User: The target is an Hpt domain-containing protein from Oxalobacteraceae: MNTMIYTHCKPALLLDTVGGDREVFLELAEIFVRESTECLAHLTSAAQAGNIVQMGYQSHSLKGTVGPLGANTLTAMLFAIEEECSRKECVCDKQRLARILTELQQVNREMQHYIAHL

The starting binder is a nanobody: QVQLQESGGGLVQAGSSLRLACAATGSISRLNAMGWYRQAPGKQRGMVAIITSSGIIKYADSVKGRFTISRDNAKNTVYLQMNSLKPEDTATYYCHAFVRVRPSGSSYFENYWGQGTQVTVSS

Modelled complex:
Amino acid sequence: MNTMIYTHCKPALLLDTVGGDREVFLELAEIFVRESTECLAHLTSAAQAGNIVQMGYQSHSLKGTVGPLGANTLTAMLFAIEEECSRKECVCDKQRLARILTELQQVNREMQHYIAHL
Amino acid sequence: QVQLQESGGGLVQAGSSLRLACAATGSISRLNAMGWYRQAPGKQRGMVAIITSSGIIKYADSVKGRFTISRDNAKNTVYLQMNSLKPEDTATYYCHAFVRVRPSGSSYFENYWGQGTQVTVSS
Repeated sequence: MNTMIYTHCKPALLLDTVGGDREVFLELAEIFVRESTECLAHLTSAAQAGNIVQMGYQSHSLKGTVGPLGANTLTAMLFAIEEECSRKECVCDKQRLARILTELQQVNREMQHYIAHL
Repeated sequence: QVQLQESGGGLVQAGSSLRLACAATGSISRLNAMGWYRQAPGKQRGMVAIITSSGIIKYADSVKGRFTISRDNAKNTVYLQMNSLKPEDTATYYCHAFVRVRPSGSSYFENYWGQGTQVTVSS
């Protein structure tokens, strides 16, 4: 019985997408968690270098990776960076990156909890 | 930019066969999973069959033994062989894919839906 309330993502959306199949869900969920961590690292490096083109690419990539998990808050944060980068107006300081990291950590924690209670 | 294009739908009599194809085009580095979904009017979209890059294949209970999913990795194409079709199989069939995309110098993960192909099975 799952007693945790999921507020940072909606893991059931991915499970529904794969027809309720646990084996397919687990394969995809592990990919999404791993890829999201790598994308954030690349976004962080791009922001530190002031590389607006790469910031846009990595924001788009992370948004696409966490979108299937129903991570609406994180998706909105990343969409804002992507839009700002398309206008060459993006400044993603350490505080903004820290907010994104915190949100991703919560998404991944909820995903890991969901996986553990399947 | 990735696109999924379904083909092979049509109107057939019960007991007939159809083969659907879904071709994925664009800068794709990996197809992590591809599958077929269907939606009849007034119903929610439901999974029919899915195949993953690791070789896992799953089917909805309603189509087991009648439908077969297969994949041609060289063409980034997935097929759905539909045998012993029933009026209950009437639906719009959608292709869906989880893909890793590689635009110039970067790669990212996306999911895509096709526009759908109609399958109508008359009694």

Where is the site?

Expert: It is mostly helical, combining hydrophobic target residues such as L14, V18, V24, L28, I31 and P68 with acidic E23, E27 and E35. A loop supplies G19 and D21, and a helical stretch carries Y57, H60, S61, G64 and T65. Every structure and verdict here comes from computation, not from measurement.

Numbering is sequential along each chain, not by an antibody scheme. Substitutions are always in the binder, and the residues they contact are the target's. Each candidate is built on and compared with the incumbent, the best design so far, and only a better candidate replaces it.

User: What happens with I50G, S53R and H96P? In CDR2, I50 rests against V18 and V24, and S53 grazes E27. In CDR3, H96 grazes T17.

Expert: Predicted binding is sharply reduced, with no reliable placement on the target. Glycine removes a hydrophobic contact and proline may distort the base of CDR3, but their effects cannot be separated.

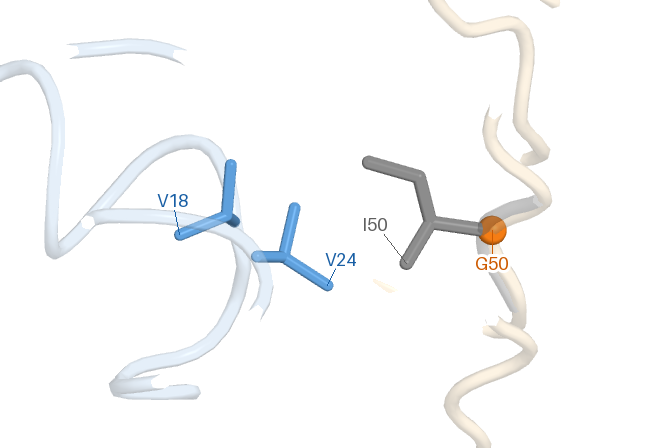
I50G near target V18 and V24, with the variant overlaid on the earlier pose; close-ups show old side chains gray, new ones orange and target residues blue. Each close-up shows one of several predicted models, with close polar atoms joined by dashes; only those that persist from model to model count as bonds in the text.

User: What about T52S and S54T? Both original CDR2 residues hydrogen-bond to E27, and T52 also contacts V24.

Expert: The pair is expected to hurt badly, leaving the pose uncertain. Both hydroxyls survive, so moving a methyl group from one position to the other may spoil the fit around E27.

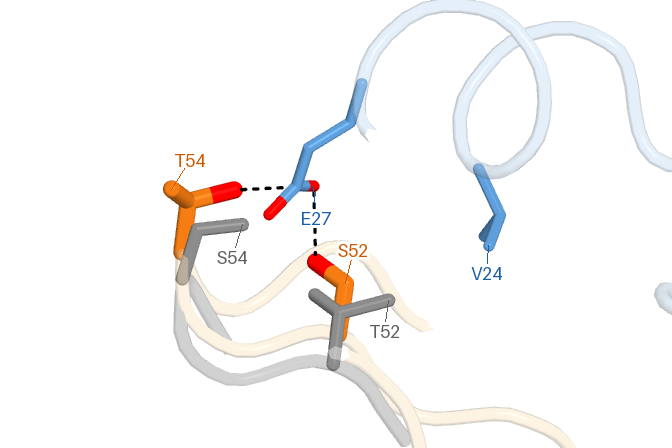
T52S and S54T beside target V24 and E27.

User: Suppose T52S and S54T come with S107N, where the CDR3 serine only brushes S61?

Expert: This too is computed to be very unfavorable, with no dependable pose. Asparagine at 107 does not rescue the pair.

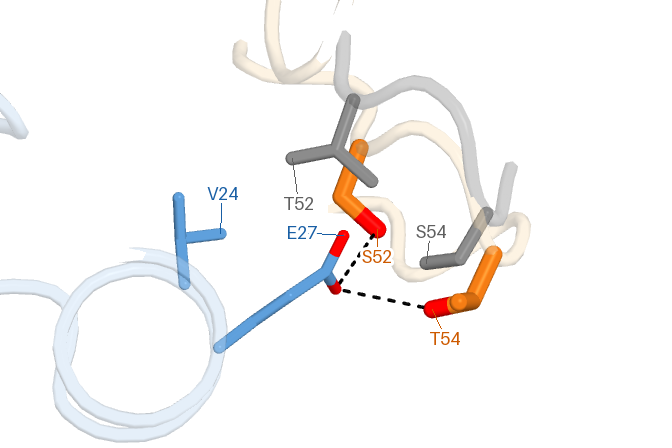
T52S and S54T with target V24 and E27.

User: How do I56N and K58H fare? In CDR2, I56 lies against E23, while K58 forms salt bridges with D21 and E23.

Expert: They are predicted to destabilize the complex greatly, and no clear pose emerges. Histidine is shorter than lysine and mostly neutral, so it probably cannot maintain those salt bridges, while asparagine offers less nonpolar surface than isoleucine.

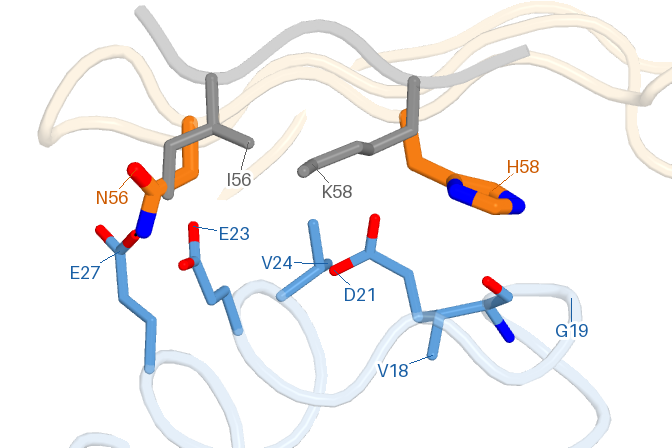
K58H and I56N near target D21 and E23.

User: Consider T52I, Y108S and E110S. T52 bonds to E27; in CDR3, Y108 leans on H60 and S61, and E110 hydrogen-bonds to H60.

Expert: Predicted binding is reduced, and the placement is doubtful. Isoleucine lacks a hydroxyl, and the two short serines may fall short of H60. The starting design remains the incumbent.

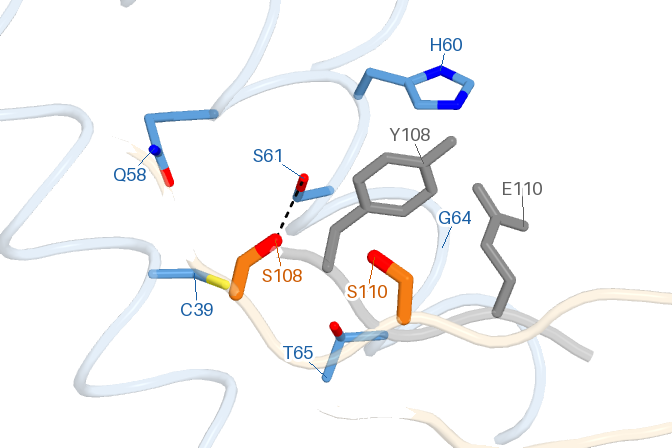
Y108S and E110S near target H60 and S61.

User: What of S53H, S106L and S107N? These serines make only glancing contacts: S53 with E27, S106 with Q54, Y57 and Q58, and S107 with S61.

Expert: Predicted binding is improved, and this becomes the incumbent. L106 settles against Y57, N107 makes a backbone hydrogen bond with S61, and H53 still only skims E27. Binder N32 gains contact with I31, although binder R30 approaches the like-charged R34. Leucine covering an aromatic ring plausibly helps, but no substitution is isolated.

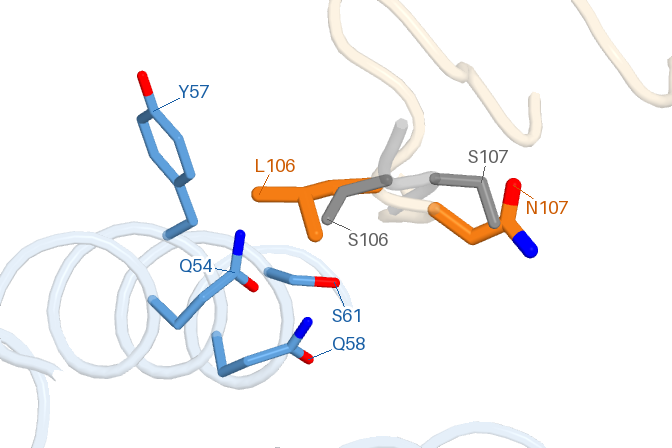
S106L and S107N beside target Y57 and S61.

User: And T52S, I56R and R100Y? T52 contacts V24 and E27, I56 contacts E23, and R100 in CDR3 has a salt bridge with E35.

Expert: Together they are predicted to boost binding, so all three carry forward. The pose shifts: S52 hydrogen-bonds to D21, R56 lies against D21, and Y100 meets I31. Binder R30 leaves R34 for a salt bridge with E27, and binder N32 moves to L28. Better charge pairing may explain the gain. T52S fares differently here than alongside S54T, which suggests that context matters.

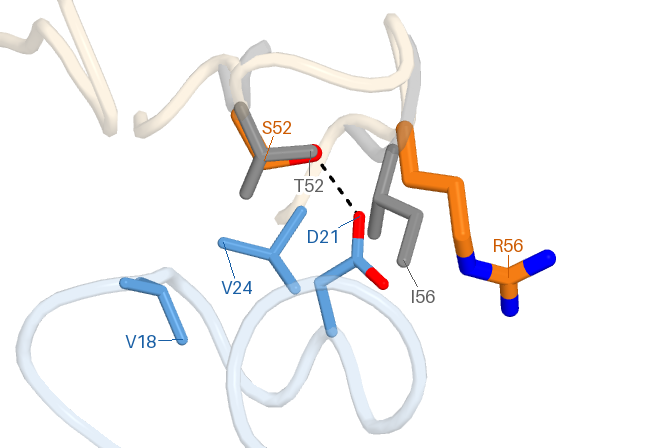
T52S and I56R near target D21 and V24, with the old binder overlaid on the new pose.

User: What do N32I and H53S do? N32 in CDR1 sits against L28, and H53 just reaches V24.

Expert: They are predicted to stabilize the complex, giving a new incumbent. I32 keeps the L28 contact, and the restored S53 remains marginal. Binder Y108 gains contact with S61, while binder A33 and F98 lose their hold on V18 and L28, respectively. Isoleucine probably suits a leucine neighbor better than a polar amide does, though the two changes are not separated.

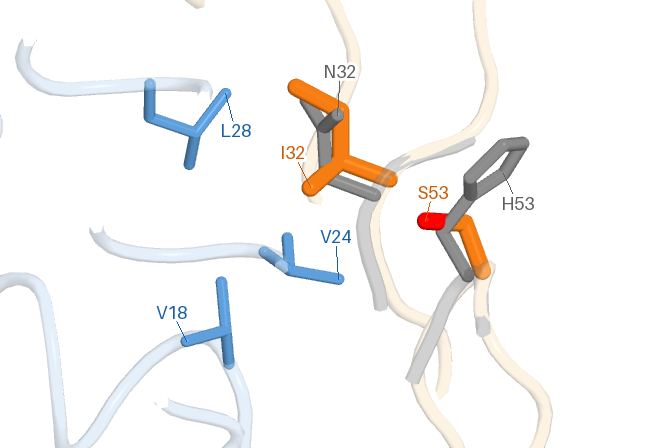
N32I and H53S near target V24 and L28.

User: How about I32T and S52G, given that I32 touches L28 and S52 bonds to D21?

Expert: Predicted binding drops steeply, without a trustworthy pose. Threonine offers L28 less hydrophobic surface and glycine has no hydroxyl for D21, so two anchors may weaken at once.

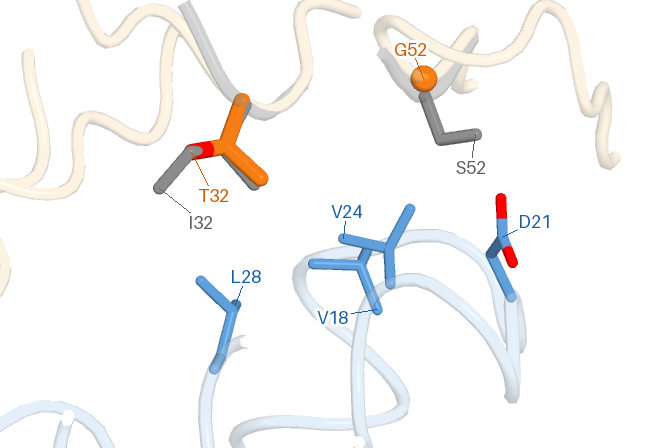
I32T and S52G near target D21 and L28, with the variant overlaid on the earlier pose.

User: Take R30Y and I50N. R30 in CDR1 pairs with E27, and I50 now rests on G19.

Expert: These are expected to hurt greatly. Y30 hardly reaches E27, and N50 only skims D16, T17 and G19. Binder F98 gains V18, but Y108 loses S61 and F109 loses its backbone hydrogen bond with G64. Giving up both a charge pair and a nonpolar contact likely loosens the wider interface.

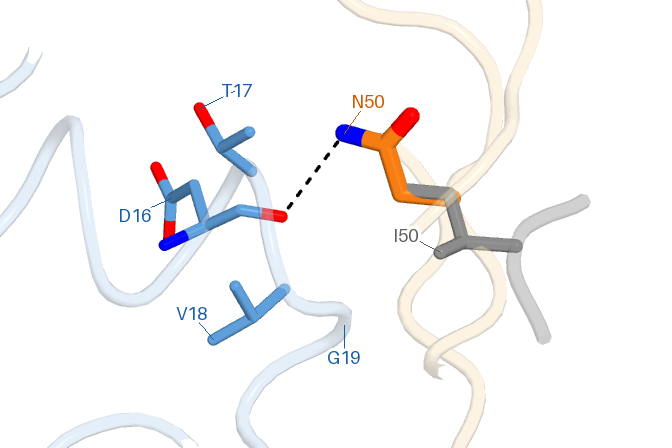
I50N beside target D16, T17, V18 and G19.

User: What follows from S52D and Y108L? S52 bonds to D21, and Y108 covers H60, S61 and G64.

Expert: The combination is computed to be highly unfavorable. The pose moves, neither new residue keeps a steady contact, and binder S54 and R56 both lose D21. Aspartate may be repelled by D21, and leucine may not replace a flat ring against the helix.

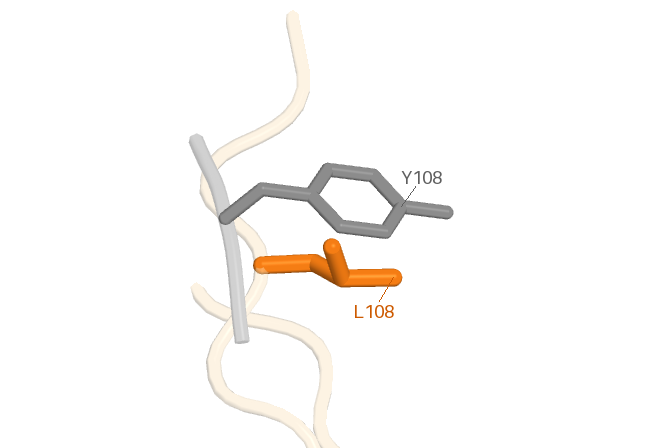
Y108L with the old binder overlaid on the new pose, and no target residue near enough to draw.

User: What about I50T, Y108F and F109Q? I50 touches G19, and Y108 spans H60, S61 and G64. F109 nestles among L28, I31, T65 and P68, with a backbone-to-backbone hydrogen bond to G64.

Expert: They are predicted to diminish binding severely, and the pose is unresolved. Polar glutamine seems poorly suited to that largely hydrophobic patch, though the other two changes may contribute.

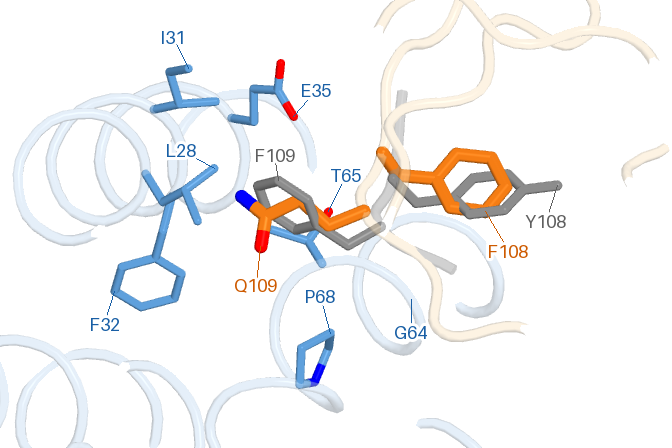
F109Q and Y108F near target L28, I31, G64, T65 and P68.

User: And S54A, Y100L and F109L? S54 hydrogen-bonds to D21, Y100 contacts I31 and bonds to E35, and F109 occupies that same patch.

Expert: Predicted binding is essentially unchanged, so the incumbent stays. A54 only brushes D21, both leucines contact L28, and L109 makes a backbone hydrogen bond with T65. Binder L106, N107 and Y108 lose links to Y57, S61 and G64, respectively. New contacts may compensate, including a salt bridge from binder K58 to D16.

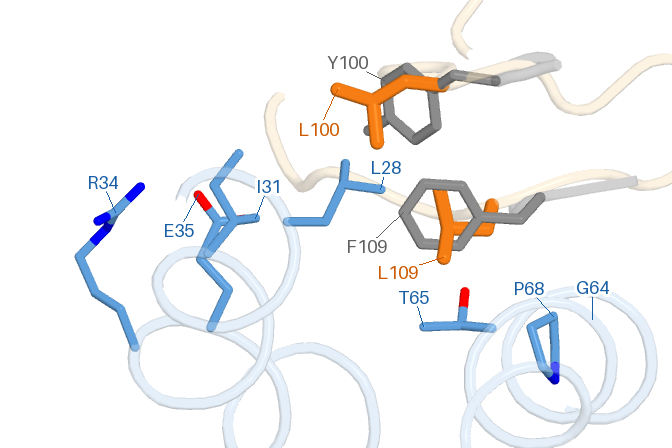
F109L and Y100L near target L28, I31 and T65.

User: How do S52T, Y100R and N107R compare? S52 bonds to D21, Y100 meets I31 and E35, and N107 hydrogen-bonds to E35 and S61.

Expert: Predicted binding is much reduced, even though R100 forms a salt bridge with E35, and R107 with both E35 and E38. The pose shifts, with T52 back at V24 and E27, while binder R30, I32 and I50 lose E27, L28 and G19, respectively. The added bridges apparently cannot offset those losses.

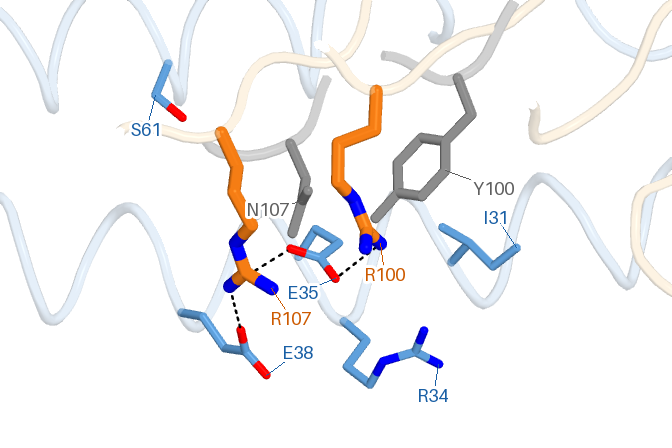
N107R and Y100R near target E35, E38 and S61.

User: Suppose S52K and Y108D replace the serine at D21 and the ring over H60, S61 and G64?

Expert: They are predicted to destabilize the complex heavily, leaving no credible pose. Lysine complements the charge of D21 but may be too long here, and aspartate gives up the ring's broad surface.

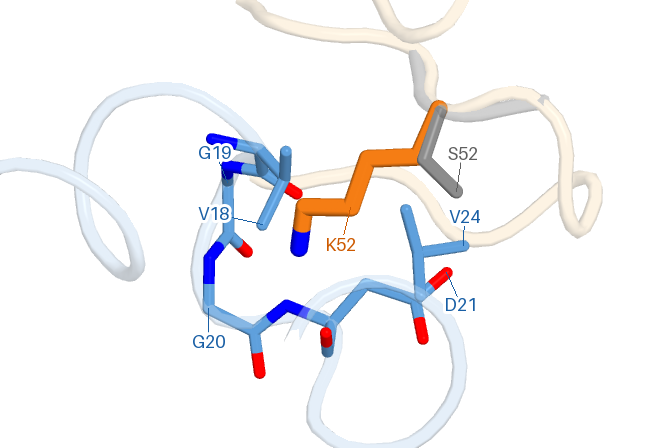
S52K near target D21 and V24, with the variant overlaid on the earlier pose.

User: What of F98Y, Y100F and Y108N? F98 in CDR3 contacts L14, T17 and P68; Y100 meets I31 and E35; Y108 lies over H60, S61 and G64.

Expert: This set is expected to hurt considerably, and its placement is unreliable. A hydroxyl in largely nonpolar surroundings at 98 could be costly, as could losing the ring at 108.

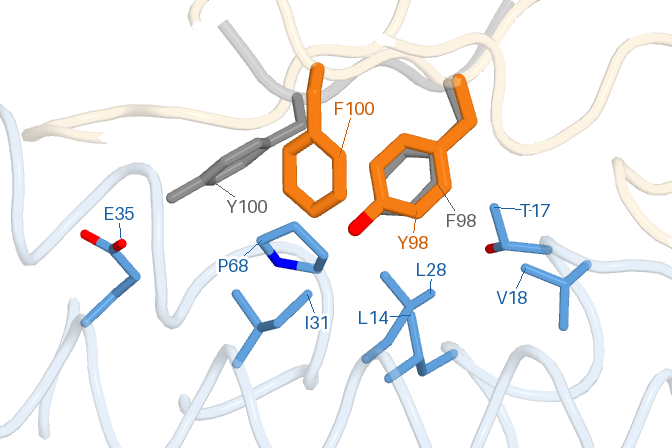
F98Y and Y100F near target L14, T17, I31, E35 and P68.

User: Consider R30K, A33V and F98Y. R30 pairs with E27, A33 in CDR1 grazes T17 and V18, and F98 touches L14, T17 and P68.

Expert: The computed effect is strongly unfavorable. K30 scarcely reaches E27, V33 only brushes V18, and Y98 contacts L14, L28 and P68. Binder Y108 loses S61, and F109 loses its bond to G64. Charge alone may not suffice at 30, or the bulkier residues at 33 and 98 may displace the loops.

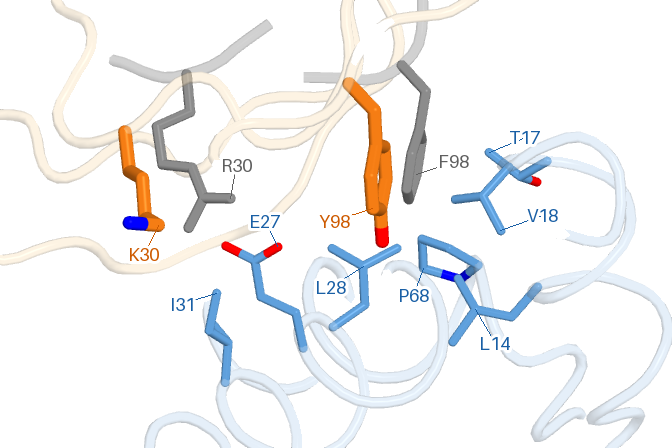
F98Y and R30K near target L14, E27, L28 and P68.

User: What happens with Y100R and S104G? Y100 contacts I31 and bonds to E35, while S104 in CDR3 has no lasting contact.

Expert: Predicted binding stays about level, and the incumbent is kept. R100 retains I31 and forms a salt bridge with E35, while G104 stays clear of the target. Binder N107 loses E35, and Y108 loses S61. Arginine appears able to fill tyrosine's role, so it is unlikely by itself to explain the decline with S52T and N107R.

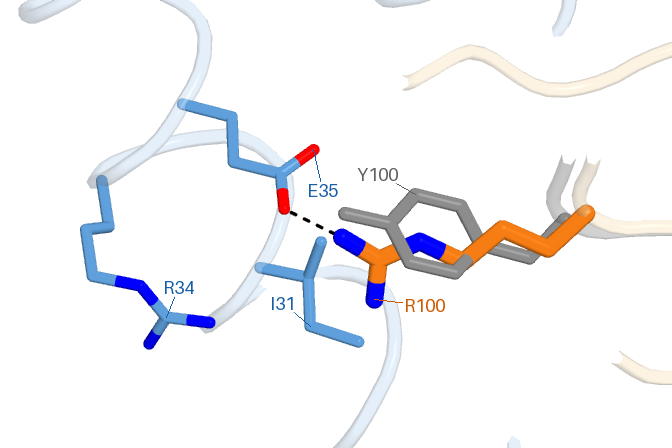
Y100R beside target I31, R34 and E35.

User: Which design is best overall?

Expert: The incumbent reached with N32I and H53S. It differs from the start by N32I, T52S, I56R, R100Y, S106L and S107N, with a confidently modelled interface and greatly improved predicted binding: QVQLQESGGGLVQAGSSLRLACAATGSISRLIAMGWYRQAPGKQRGMVAIISSSGRIKYADSVKGRFTISRDNAKNTVYLQMNSLKPEDTATYYCHAFVYVRPSGLNYFENYWGQGTQVTVSS

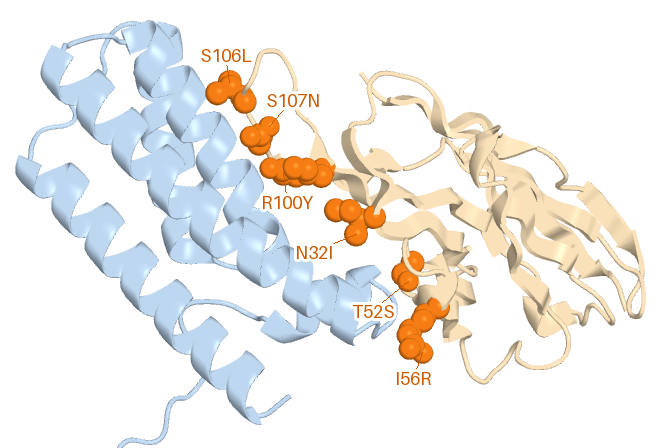
The whole final complex, with the target pale blue, the binder pale orange and side chains that differ from the start as orange spheres.

User: What does this target want from a binder?

Expert: The predictions favor a hydrophobic center with well-placed polar partners around it. Binder I32 and F109 meet target L28, F98 meets L14 and P68, and I50 rests on G19. Binder L106 covers Y57, and the Y108 ring lies over H60, S61 and G64. For the target's acidic residues, they favor binder R30 at E27, a small serine at 52 with R56 beside D21, and N107 near E35.

Position 100 appears to accept tyrosine, arginine or leucine, and alanine at 54 and leucine at 109 are tolerated in one combination. Because substitutions come in groups, all these preferences are inferences. The predictions argue against polar residues at 32, 50 and 109, replacing R30, F98 or Y108, putting glycine, threonine or a charge at 52 in this pose, and adding salt bridges at the expense of the overall fit.